The target was a BrnT family toxin from the Terrabacteria group.

Target sequence: MVYTDIQQWRCLVYIESLEIDDHILDKIETKHGITFEEVEEACLSDRRHIRRSREGLYKLFSQTAAGRYVLVVLVYLGSGNWKVVTAREMTDMERRLYSKATGGE

Starting nanobody, numbered sequentially along the chain: EVQLVESGGGLVQPGGSLRLSCAASGYTISGLIVGWYRQAPGKGREFVAAISYDGDTNYADSVKGRFTISRDNSKNTVYLQMNSLRAEDTAVYYCAAEDQFDPDKRYWGQGTQVTVSS

The two are predicted to dock like this:
């Protein structure tokens, strides 16, 4: 595990499992071109940054194994179990903020 | 519906300062990623600075150390403090905001002119 200035972000989230409804999976593949395998890669990546949102949602900024910059939106179900709400590629502003946070990219 | 109104542009001497404001309506700015872009005559629009919904920032190399982006949630406004202005900072400055969850919900202001000239 790679330590960064934002260590608290990675230490706040423990992921045992990911759930995704079939219609959400279809949407992310059709609309955003992101597979569930890419979502799993992003969520387990050492380069992930996780931030809590206002409505109990979490935003996970990360890269896939191939280096795609993605945002995965999650809701916590308890006991390390999470549900994927959506996933998409990062926007220009998100990439710029994410790269700063990961220490140089 | 989010609307953005920029203000604070004007004519200033080299070495001077201006503070740009981007006031949002129709949504609380706390849920938005907000950035500033600028466009000089005959050039493409370029990134200047961004601030996340939770306060992280990044800057273009050309403005680091001179410009500061900040947010004031009580006024639903994002600011760009521009110090040590140079002639090459002359441009129309645009505020951009996007929803943290839906990238199709992206908004632009009308722009405010900044002119640095003696």
């Amino acid at each position: 595990m790679v330590y960064t200035d934002i260590q608290q972000w990675r230490c706040l989230v423990y992921i045992e499992s990911l759930e995704i409804d079939d219609h959400i999976l279809d949407k992310i593949e059709t609309k955003h071109g992101i597979t569930f395998e890419e979502v799993e890669e992003a969520c387990l990546s050492d380069r992930r940054h996780i931030r809590r949102s206002r409505e109990g949602l979490y935003k996970l900024f990360s890269q896939t194994a191939a280096g795609r910059y993605v945002l995965v939106v999650l809701v916590y179900l308890g006991s390390g179990n999470w549900k994927v709400v959506t996933a998409r590629e990062m926007t220009d502003m998100e990439r710029r903020l994410y790269s700063k946070a990961t220490g140089g990219e | 519906e989010v609307q953005l109104v920029e203000s604070g542009g004007g004519l200033v001497q080299p070495g001077g300062s201006l503070r740009l404001s981007c006031a949002a309506s129709g949504y609380t700015i706390s849920g938005l990623i907000v950035g500033w872009y600028r466009q000089a005559p005959g050039k493409g629009r370029e990134f200047v600075a961004a601030i996340s919904y939770d306060g992280d920032t990044n800057y273009a190399d050309s403005v680091k150390g001179r410009f500061t982006i900040s947010r004031d949630n009580s006024k639903n406004t994002v600011y760009l403090q521009m110090n040590s202005l140079r002639a090459e900072d002359t441009a129309v400055y645009y505020c951009a905001a996007e929803d943290q969850f839906d990238p199709d919900k992206r908004y632009w202001g009308q722009g405010t002119q900044v002119t640095v000239s003696s």

All structures and outcomes below were computed, and none was confirmed by experiment.

The binder edits Tyr53→Thr + Phe101→Asp were predicted to make binding stronger than in the starting design. In CDR2, Tyr53 had hydrogen-bonded to target Lys59, whereas threonine only grazed target Arg51. In CDR3, Phe101 had covered target Ser53, Leu57, Lys59 and Val73, and aspartate replaced that with a hydrogen bond to Ser53. Binder Asp104 also lost its salt bridge to target Lys31. These contacts did not readily explain the gain. Both edits were carried forward.

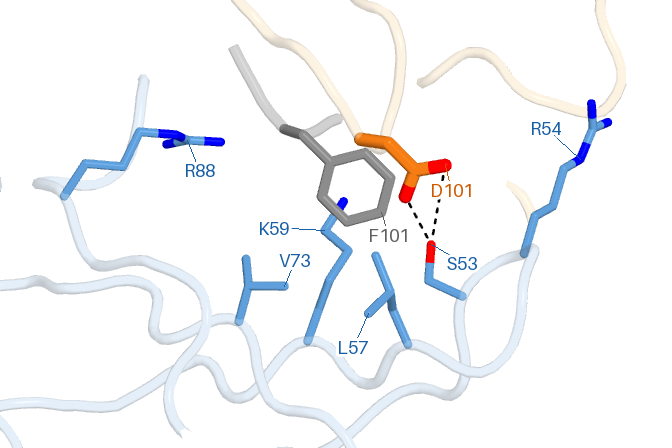
Phe101→Asp beside target Ser53, Leu57, Lys59 and Val73, with the old side chain gray, the new one orange and target residues blue. Here and below, any dashes link polar atoms that lie close in one sampled model; the discussion ignores those that don't recur across predictions.

Against the best design so far, Asp54→His was computed to be strongly negative for binding. Binder Asp54, in CDR2, had formed a salt bridge with target Arg51, and with histidine the nanobody could not be placed reliably. That charge pair probably helped anchor the loop, and aspartate stayed.

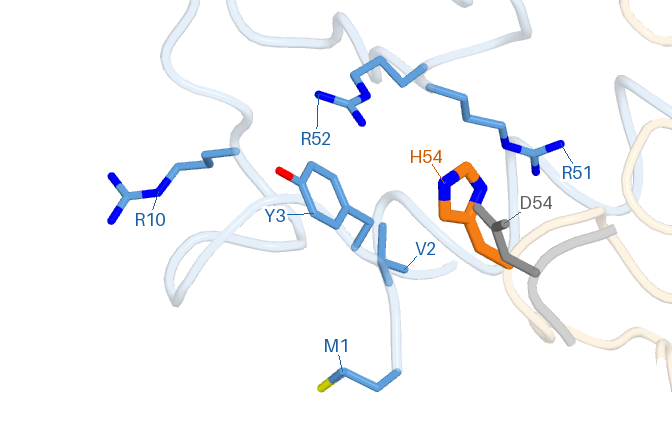
Asp54→His, shown with target Tyr3, Arg10, Arg51 and Arg52.

The complex bearing Ile33→Leu + Asn58→Leu + Asp101→Phe was predicted to be about as tight as with the best design so far. In CDR1, Leu33 reached beyond target Met93 to Glu94 and Leu97, while binder Phe101 again covered target Leu57, Lys59 and Val73. In CDR2, Leu58 lost asparagine's hydrogen bond to the backbone of target Arg96. Gains and losses may have cancelled, or each may have mattered little. None of the edits was kept.

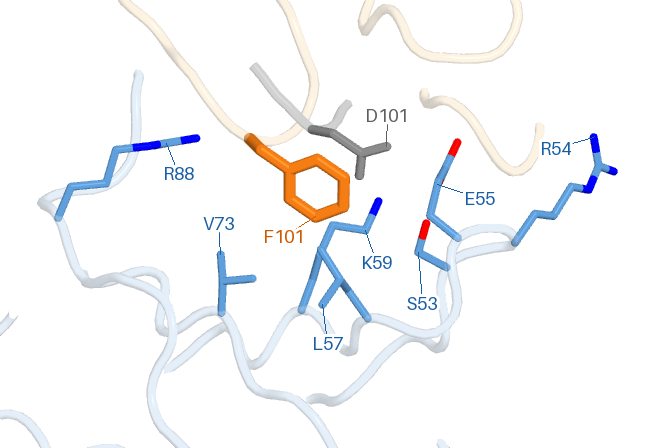
Asp101→Phe, shown with target Ser53, Leu57, Lys59, Val73 and Arg88.

Glu98→His, in CDR3, was predicted to strengthen binding. The binder's glutamate had hydrogen-bonded to target Thr91 and rested against Met93, but it sat near the like charge of target Glu94. Histidine preserved those contacts and also lay against Glu94. Relief of charge repulsion was a plausible reason for the gain, which came even though binder Asp101 lost its bond to target Ser53. His98 was carried forward.

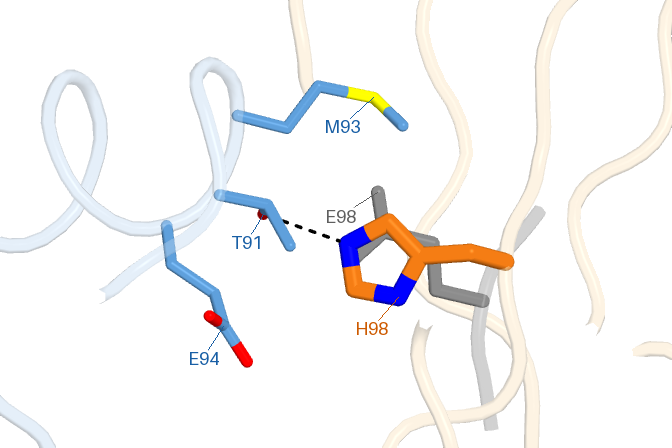
Glu98→His, shown with target Thr91, Met93 and Glu94.

For Ala50→Phe + Pro103→Gln, computed binding fell far below the best design so far. Binder Ala50 had sat against target Met93 and Leu97, and binder Pro103 against target Arg88 and Thr91. The variant had no dependable pose. A phenyl ring may have been too large for alanine's space, or CDR3 may have needed proline's rigidity, but the pairing left the cause open. Both edits were dropped.

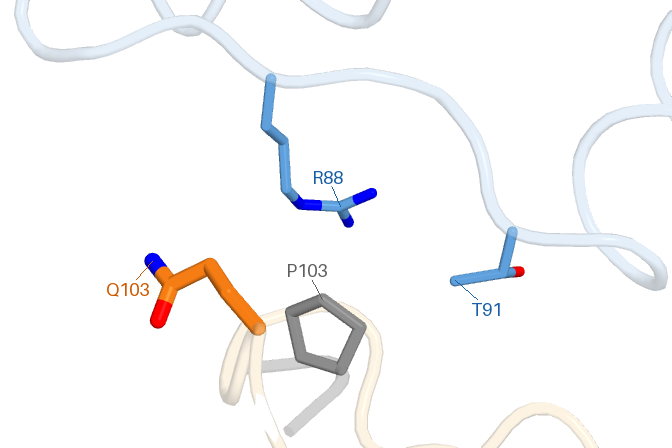
Pro103→Gln, laid onto the earlier design's pose beside target Arg88 and Thr91.

With Thr57→Val + Pro103→Ile, the complex was expected to be much looser, and no trustworthy arrangement emerged. Binder Thr57 had hydrogen-bonded to target Lys100 through backbone, a bond that valine could in principle have preserved. Losing Pro103 was common to this variant and the previous one, which cast suspicion on that change without isolating it. Neither edit was kept.

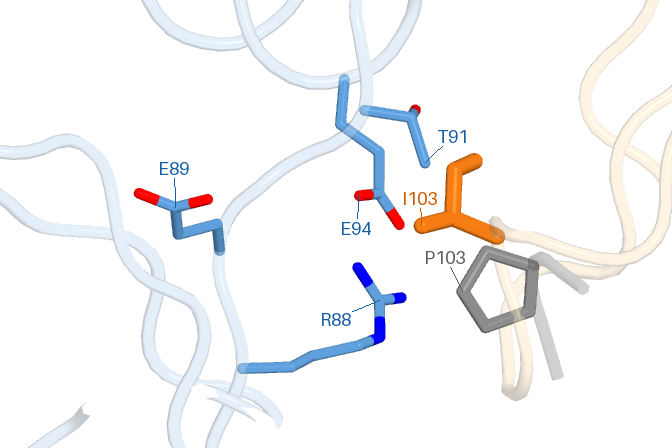
Pro103→Ile, laid onto the earlier design's pose beside target Arg88, Glu89, Thr91 and Glu94.

Asn58→Val made predicted binding stronger. The binder's asparagine had hydrogen-bonded to the backbone of target Arg96 and touched Lys100. Valine gave up the bond and nestled against Arg96, Leu97 and Lys100 on the target helix, while binder Ala50 lost contact with Leu97. That leucine and the aliphatic stems of its two basic neighbors apparently suited a compact nonpolar side chain. Val58 was carried forward.

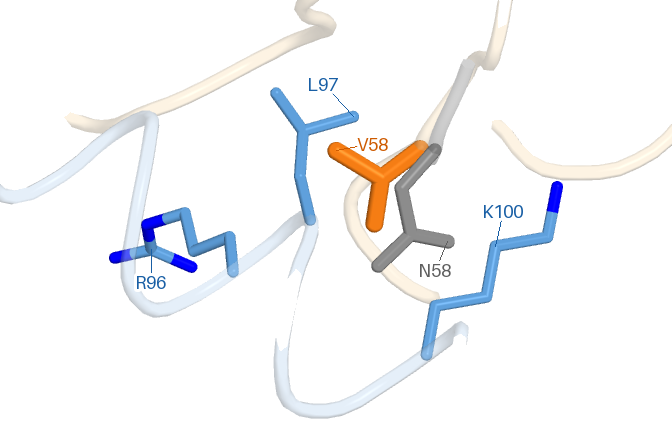
Asn58→Val, shown with target Arg96, Leu97 and Lys100.

The computed effect of Ile33→Val was essentially flat against the best design so far. The shorter side chain kept its contact with target Met93 but no longer reached Glu94. Elsewhere, binder Ser52 met target Leu97, and binder Asp101 lost a salt bridge that it had by then formed with target Lys59. Position 33 seemed to tolerate a smaller aliphatic residue, but Ile33 stayed.

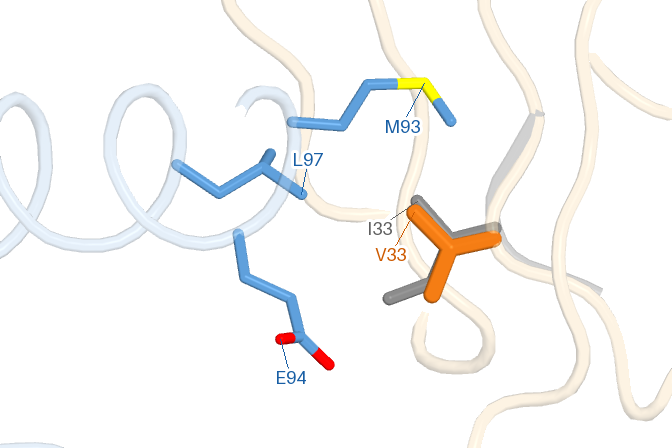
Ile33→Val, shown with target Met93, Glu94 and Leu97.

The complex bearing Gly35→Leu + Asp101→Gln was predicted to be far looser. Binder Gly35, in CDR1, had only brushed target Met93, while binder Asp101 had paired with target Lys59. The variant could not be positioned with confidence. Leucine might have crowded a site that previously held no side chain, and glutamine removed a charge, so either could have contributed. Both were discarded.

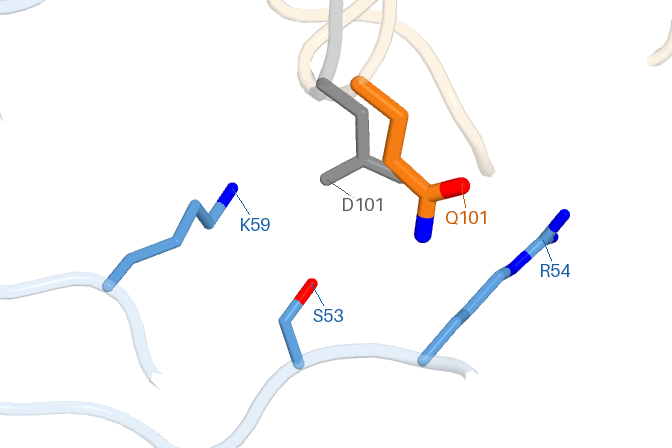
Asp101→Gln, laid onto the earlier design's pose beside target Ser53, Arg54 and Lys59.

Ile33→Ser + Asp101→Ser was predicted to weaken binding greatly. Binder Ile33 had lain against target Met93 and Glu94, but serine made only glancing contact with Met93 and Leu97. Binder Ser101 found no lasting partner to replace target Lys59. The pose shifted, and the framework's Tyr37 also came away from target Met93. Reduced nonpolar cover of that methionine was one possible cause, inseparable here from the lost salt bridge. Neither edit was kept.

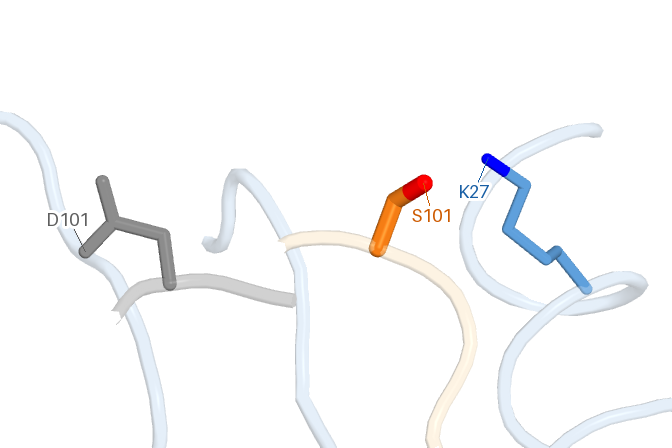
Asp101→Ser, with the old binder laid onto the new pose beside target Lys27.

Relative to the best design so far, Ile33→Arg + Asp101→Arg was computed to be sharply negative for binding. The nanobody took a different pose, in which its Arg33 formed salt bridges with target Asp26 and Glu29 and its Arg101 had no consistent contact. Arginine probably fitted poorly beside the target's nonpolar Met93, its positive Lys59, or both. New salt bridges elsewhere did not compensate, and the variant was set aside.

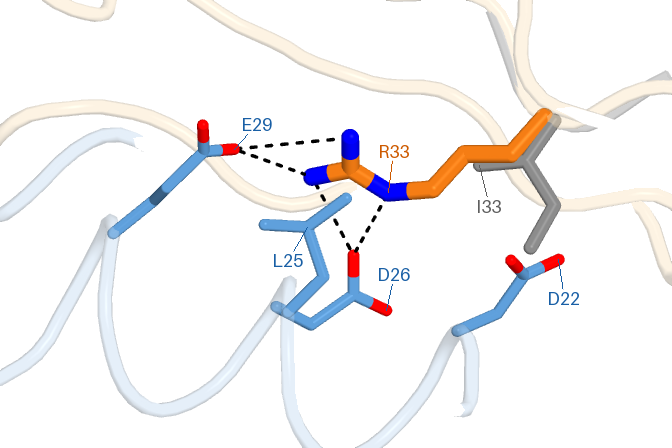
Ile33→Arg, with the old binder laid onto the new pose beside target Asp22, Leu25, Asp26 and Glu29.

With Val34→Leu + Ser52→Asp + Asp101→Leu, the complex was expected to be tighter. Binder residue 34 remained at the fringe of target Met93, while binder Asp52 met target Leu97 more fully than serine had. Binder Leu101 traded the salt bridge for packing against target Arg54, Lys59 and Val73. It and binder Gln100 gained backbone hydrogen bonds to target Arg88, and Gln100 also bonded to target Ser53. Better seating of CDR3 on the target's strands was a reasonable explanation, though no edit was isolated. All three were carried forward.

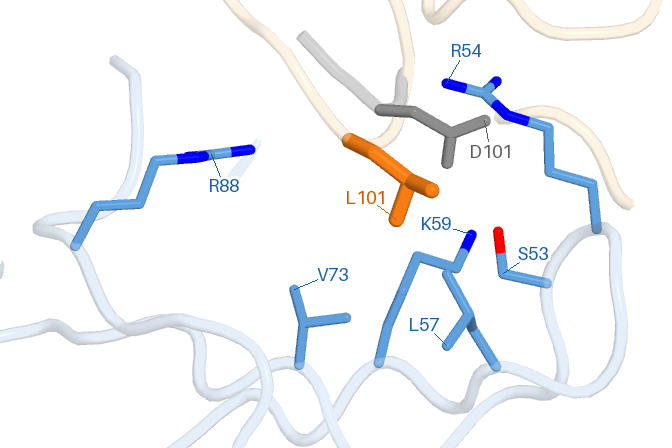
Asp101→Leu, shown with target Ser53, Arg54, Lys59, Val73 and Arg88.

His98→Ser made predicted binding much weaker. Serine lost histidine's hydrogen bond to target Thr91 and its contact with Glu94, leaving only faint contact with Thr91 and Met93. Along the loop, binder Asp99 and Leu101 lost their contacts with target Arg54, and binder Gln100 its bond to target Ser53. Avoiding a negative charge therefore seemed insufficient, since position 98 probably also needed reach and bulk. His98 stayed.

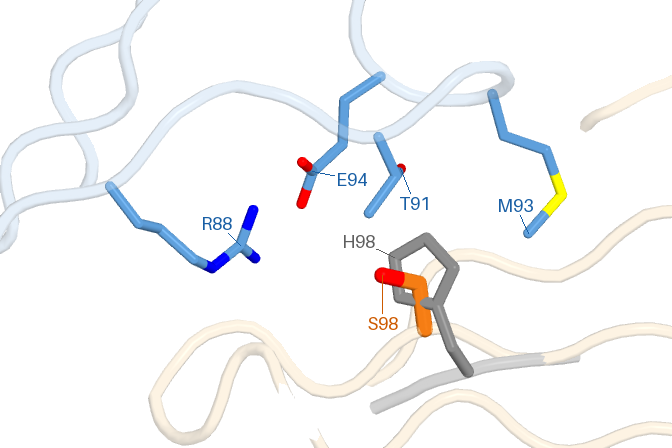
His98→Ser, shown with target Arg88, Thr91, Met93 and Glu94.

The computed outcome of Asp99→Gly was a large loss against the best design so far. Binder Asp99 had formed a salt bridge with target Arg54, whereas glycine held no stable contact. The pose moved, binder Gln100 lost its bond to target Ser53, and binder Leu101 left target Arg54. Both the missing charge and glycine's flexibility could have unsettled CDR3. Aspartate was retained.

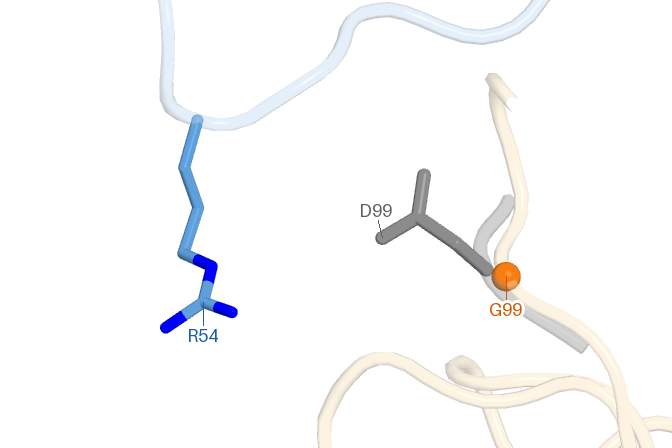
Asp99→Gly, shown with target Arg54.

The complex bearing Leu34→Val + Asp52→Glu was predicted to be tighter than with the best design so far. Binder residue 34 returned to its starting identity and still only skimmed target Met93. Binder Glu52, one methylene longer than aspartate, kept contact with target Leu97 and formed salt bridges with target Arg51 and Lys59. Binder Asp56 also gained a salt bridge to target Lys100. The contacts pointed to glutamate's reach, although the edits were not tested separately. Both were carried forward.

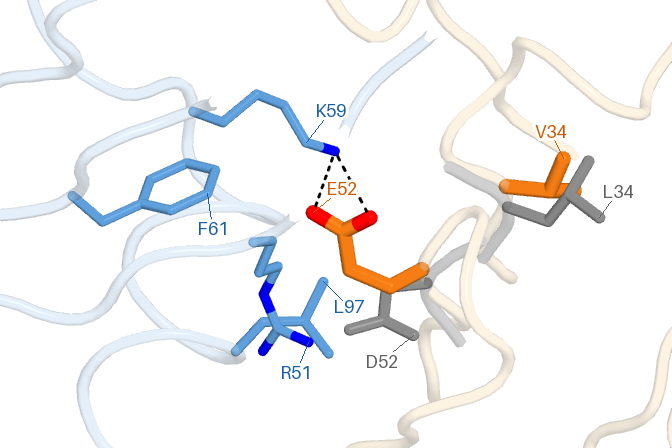
Leu34→Val + Asp52→Glu, shown with target Arg51, Lys59, Phe61 and Leu97.

Gln100→Glu + Leu101→Phe left predicted binding about the same. Binder Glu100 kept the hydrogen bond to target Ser53 and formed salt bridges with target Arg54 and Lys59, while binder Phe101 added contact with target Ser53 and Leu57. However, binder Asp99 lost its bridge to Arg54, so one acid may simply have displaced another. The edits were not adopted.

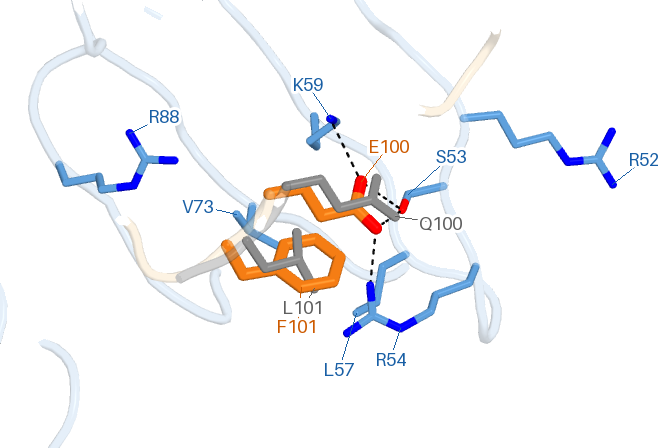
Gln100→Glu + Leu101→Phe, shown with target Ser53, Arg54, Leu57, Lys59 and Val73.

Against the best design so far, Gln100→His was computed to be strongly negative for binding. The binder's glutamine had hydrogen-bonded to target Ser53 and Lys59. Histidine instead lay against target Lys59, Phe61 and Glu94 and bonded to Glu94. Neighboring binder Leu101 lost its packing with target Arg54 and Lys59 and its backbone bond to Arg88. The ring seemed to win its contacts at the expense of the loop's fit, and Gln100 stayed.

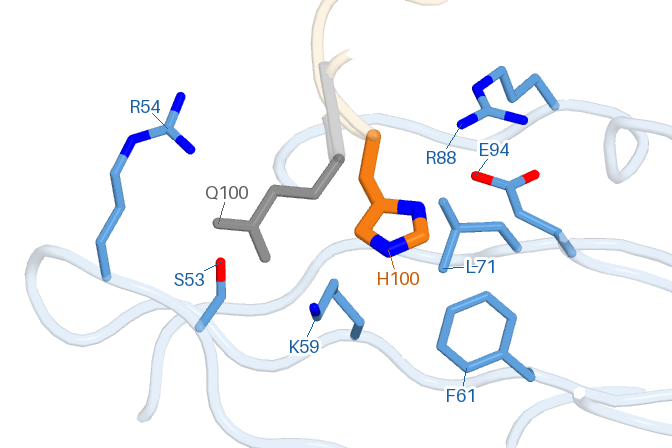
Gln100→His, shown with target Ser53, Lys59, Phe61, Arg88 and Glu94.

The best design overall carried Ser52→Glu + Tyr53→Thr + Asn58→Val + Glu98→His + Phe101→Leu. It was predicted to bind far better than the starting nanobody, with a confidently modelled interface.

Final sequence: EVQLVESGGGLVQPGGSLRLSCAASGYTISGLIVGWYRQAPGKGREFVAAIETDGDTVYADSVKGRFTISRDNSKNTVYLQMNSLRAEDTAVYYCAAHDQLDPDKRYWGQGTQVTVSS

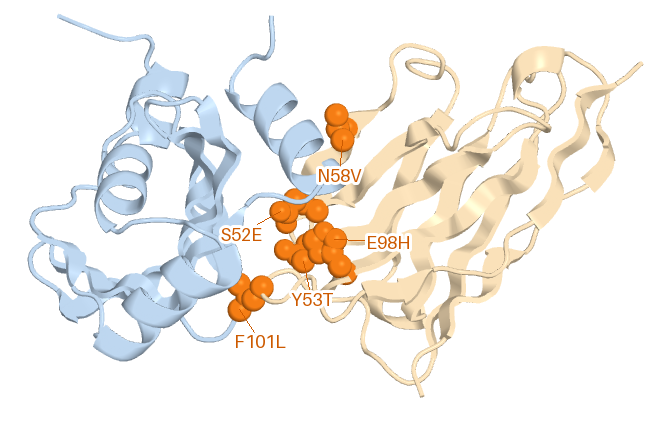
The whole final complex, with the target pale blue, the binder pale orange and side chains that differ from the start as orange spheres.

The predictions favored a binder that met the target's basic residues with acids. In CDR2, Glu52, Asp54 and Asp56 gathered around target Arg51, with Glu52 also reaching target Lys59 and Asp56 target Lys100. In CDR3, Asp99 paired with target Arg54.

Against the target helix bearing Met93 and Leu97, they favored compact nonpolar side chains: isoleucine or valine at binder position 33 and valine at 58, alongside Ala50. The framework's Tyr37 and Phe47 also met this helix but were never varied. Near target Thr91 and Glu94, histidine at binder position 98 did better than either an acid or a small serine.

On the target's strands, the favored CDR3 had a flexible hydrogen-bonding glutamine at 100 and a nonpolar leucine at 101, both making backbone bonds to target Arg88. Glutamate and phenylalanine together did about as well, and aspartate at 101 had served in earlier improved designs.

The predictions argued most clearly against the binder edits Asp54→His, His98→Ser, Asp99→Gly and Gln100→His, each very costly alone. Serine or arginine at 33 and 101, glutamine at 101, bulk at 35 or 50, valine at 57 and replacement of Pro103 all appeared in much poorer variants, but only in pairs, so their individual costs remained uncertain.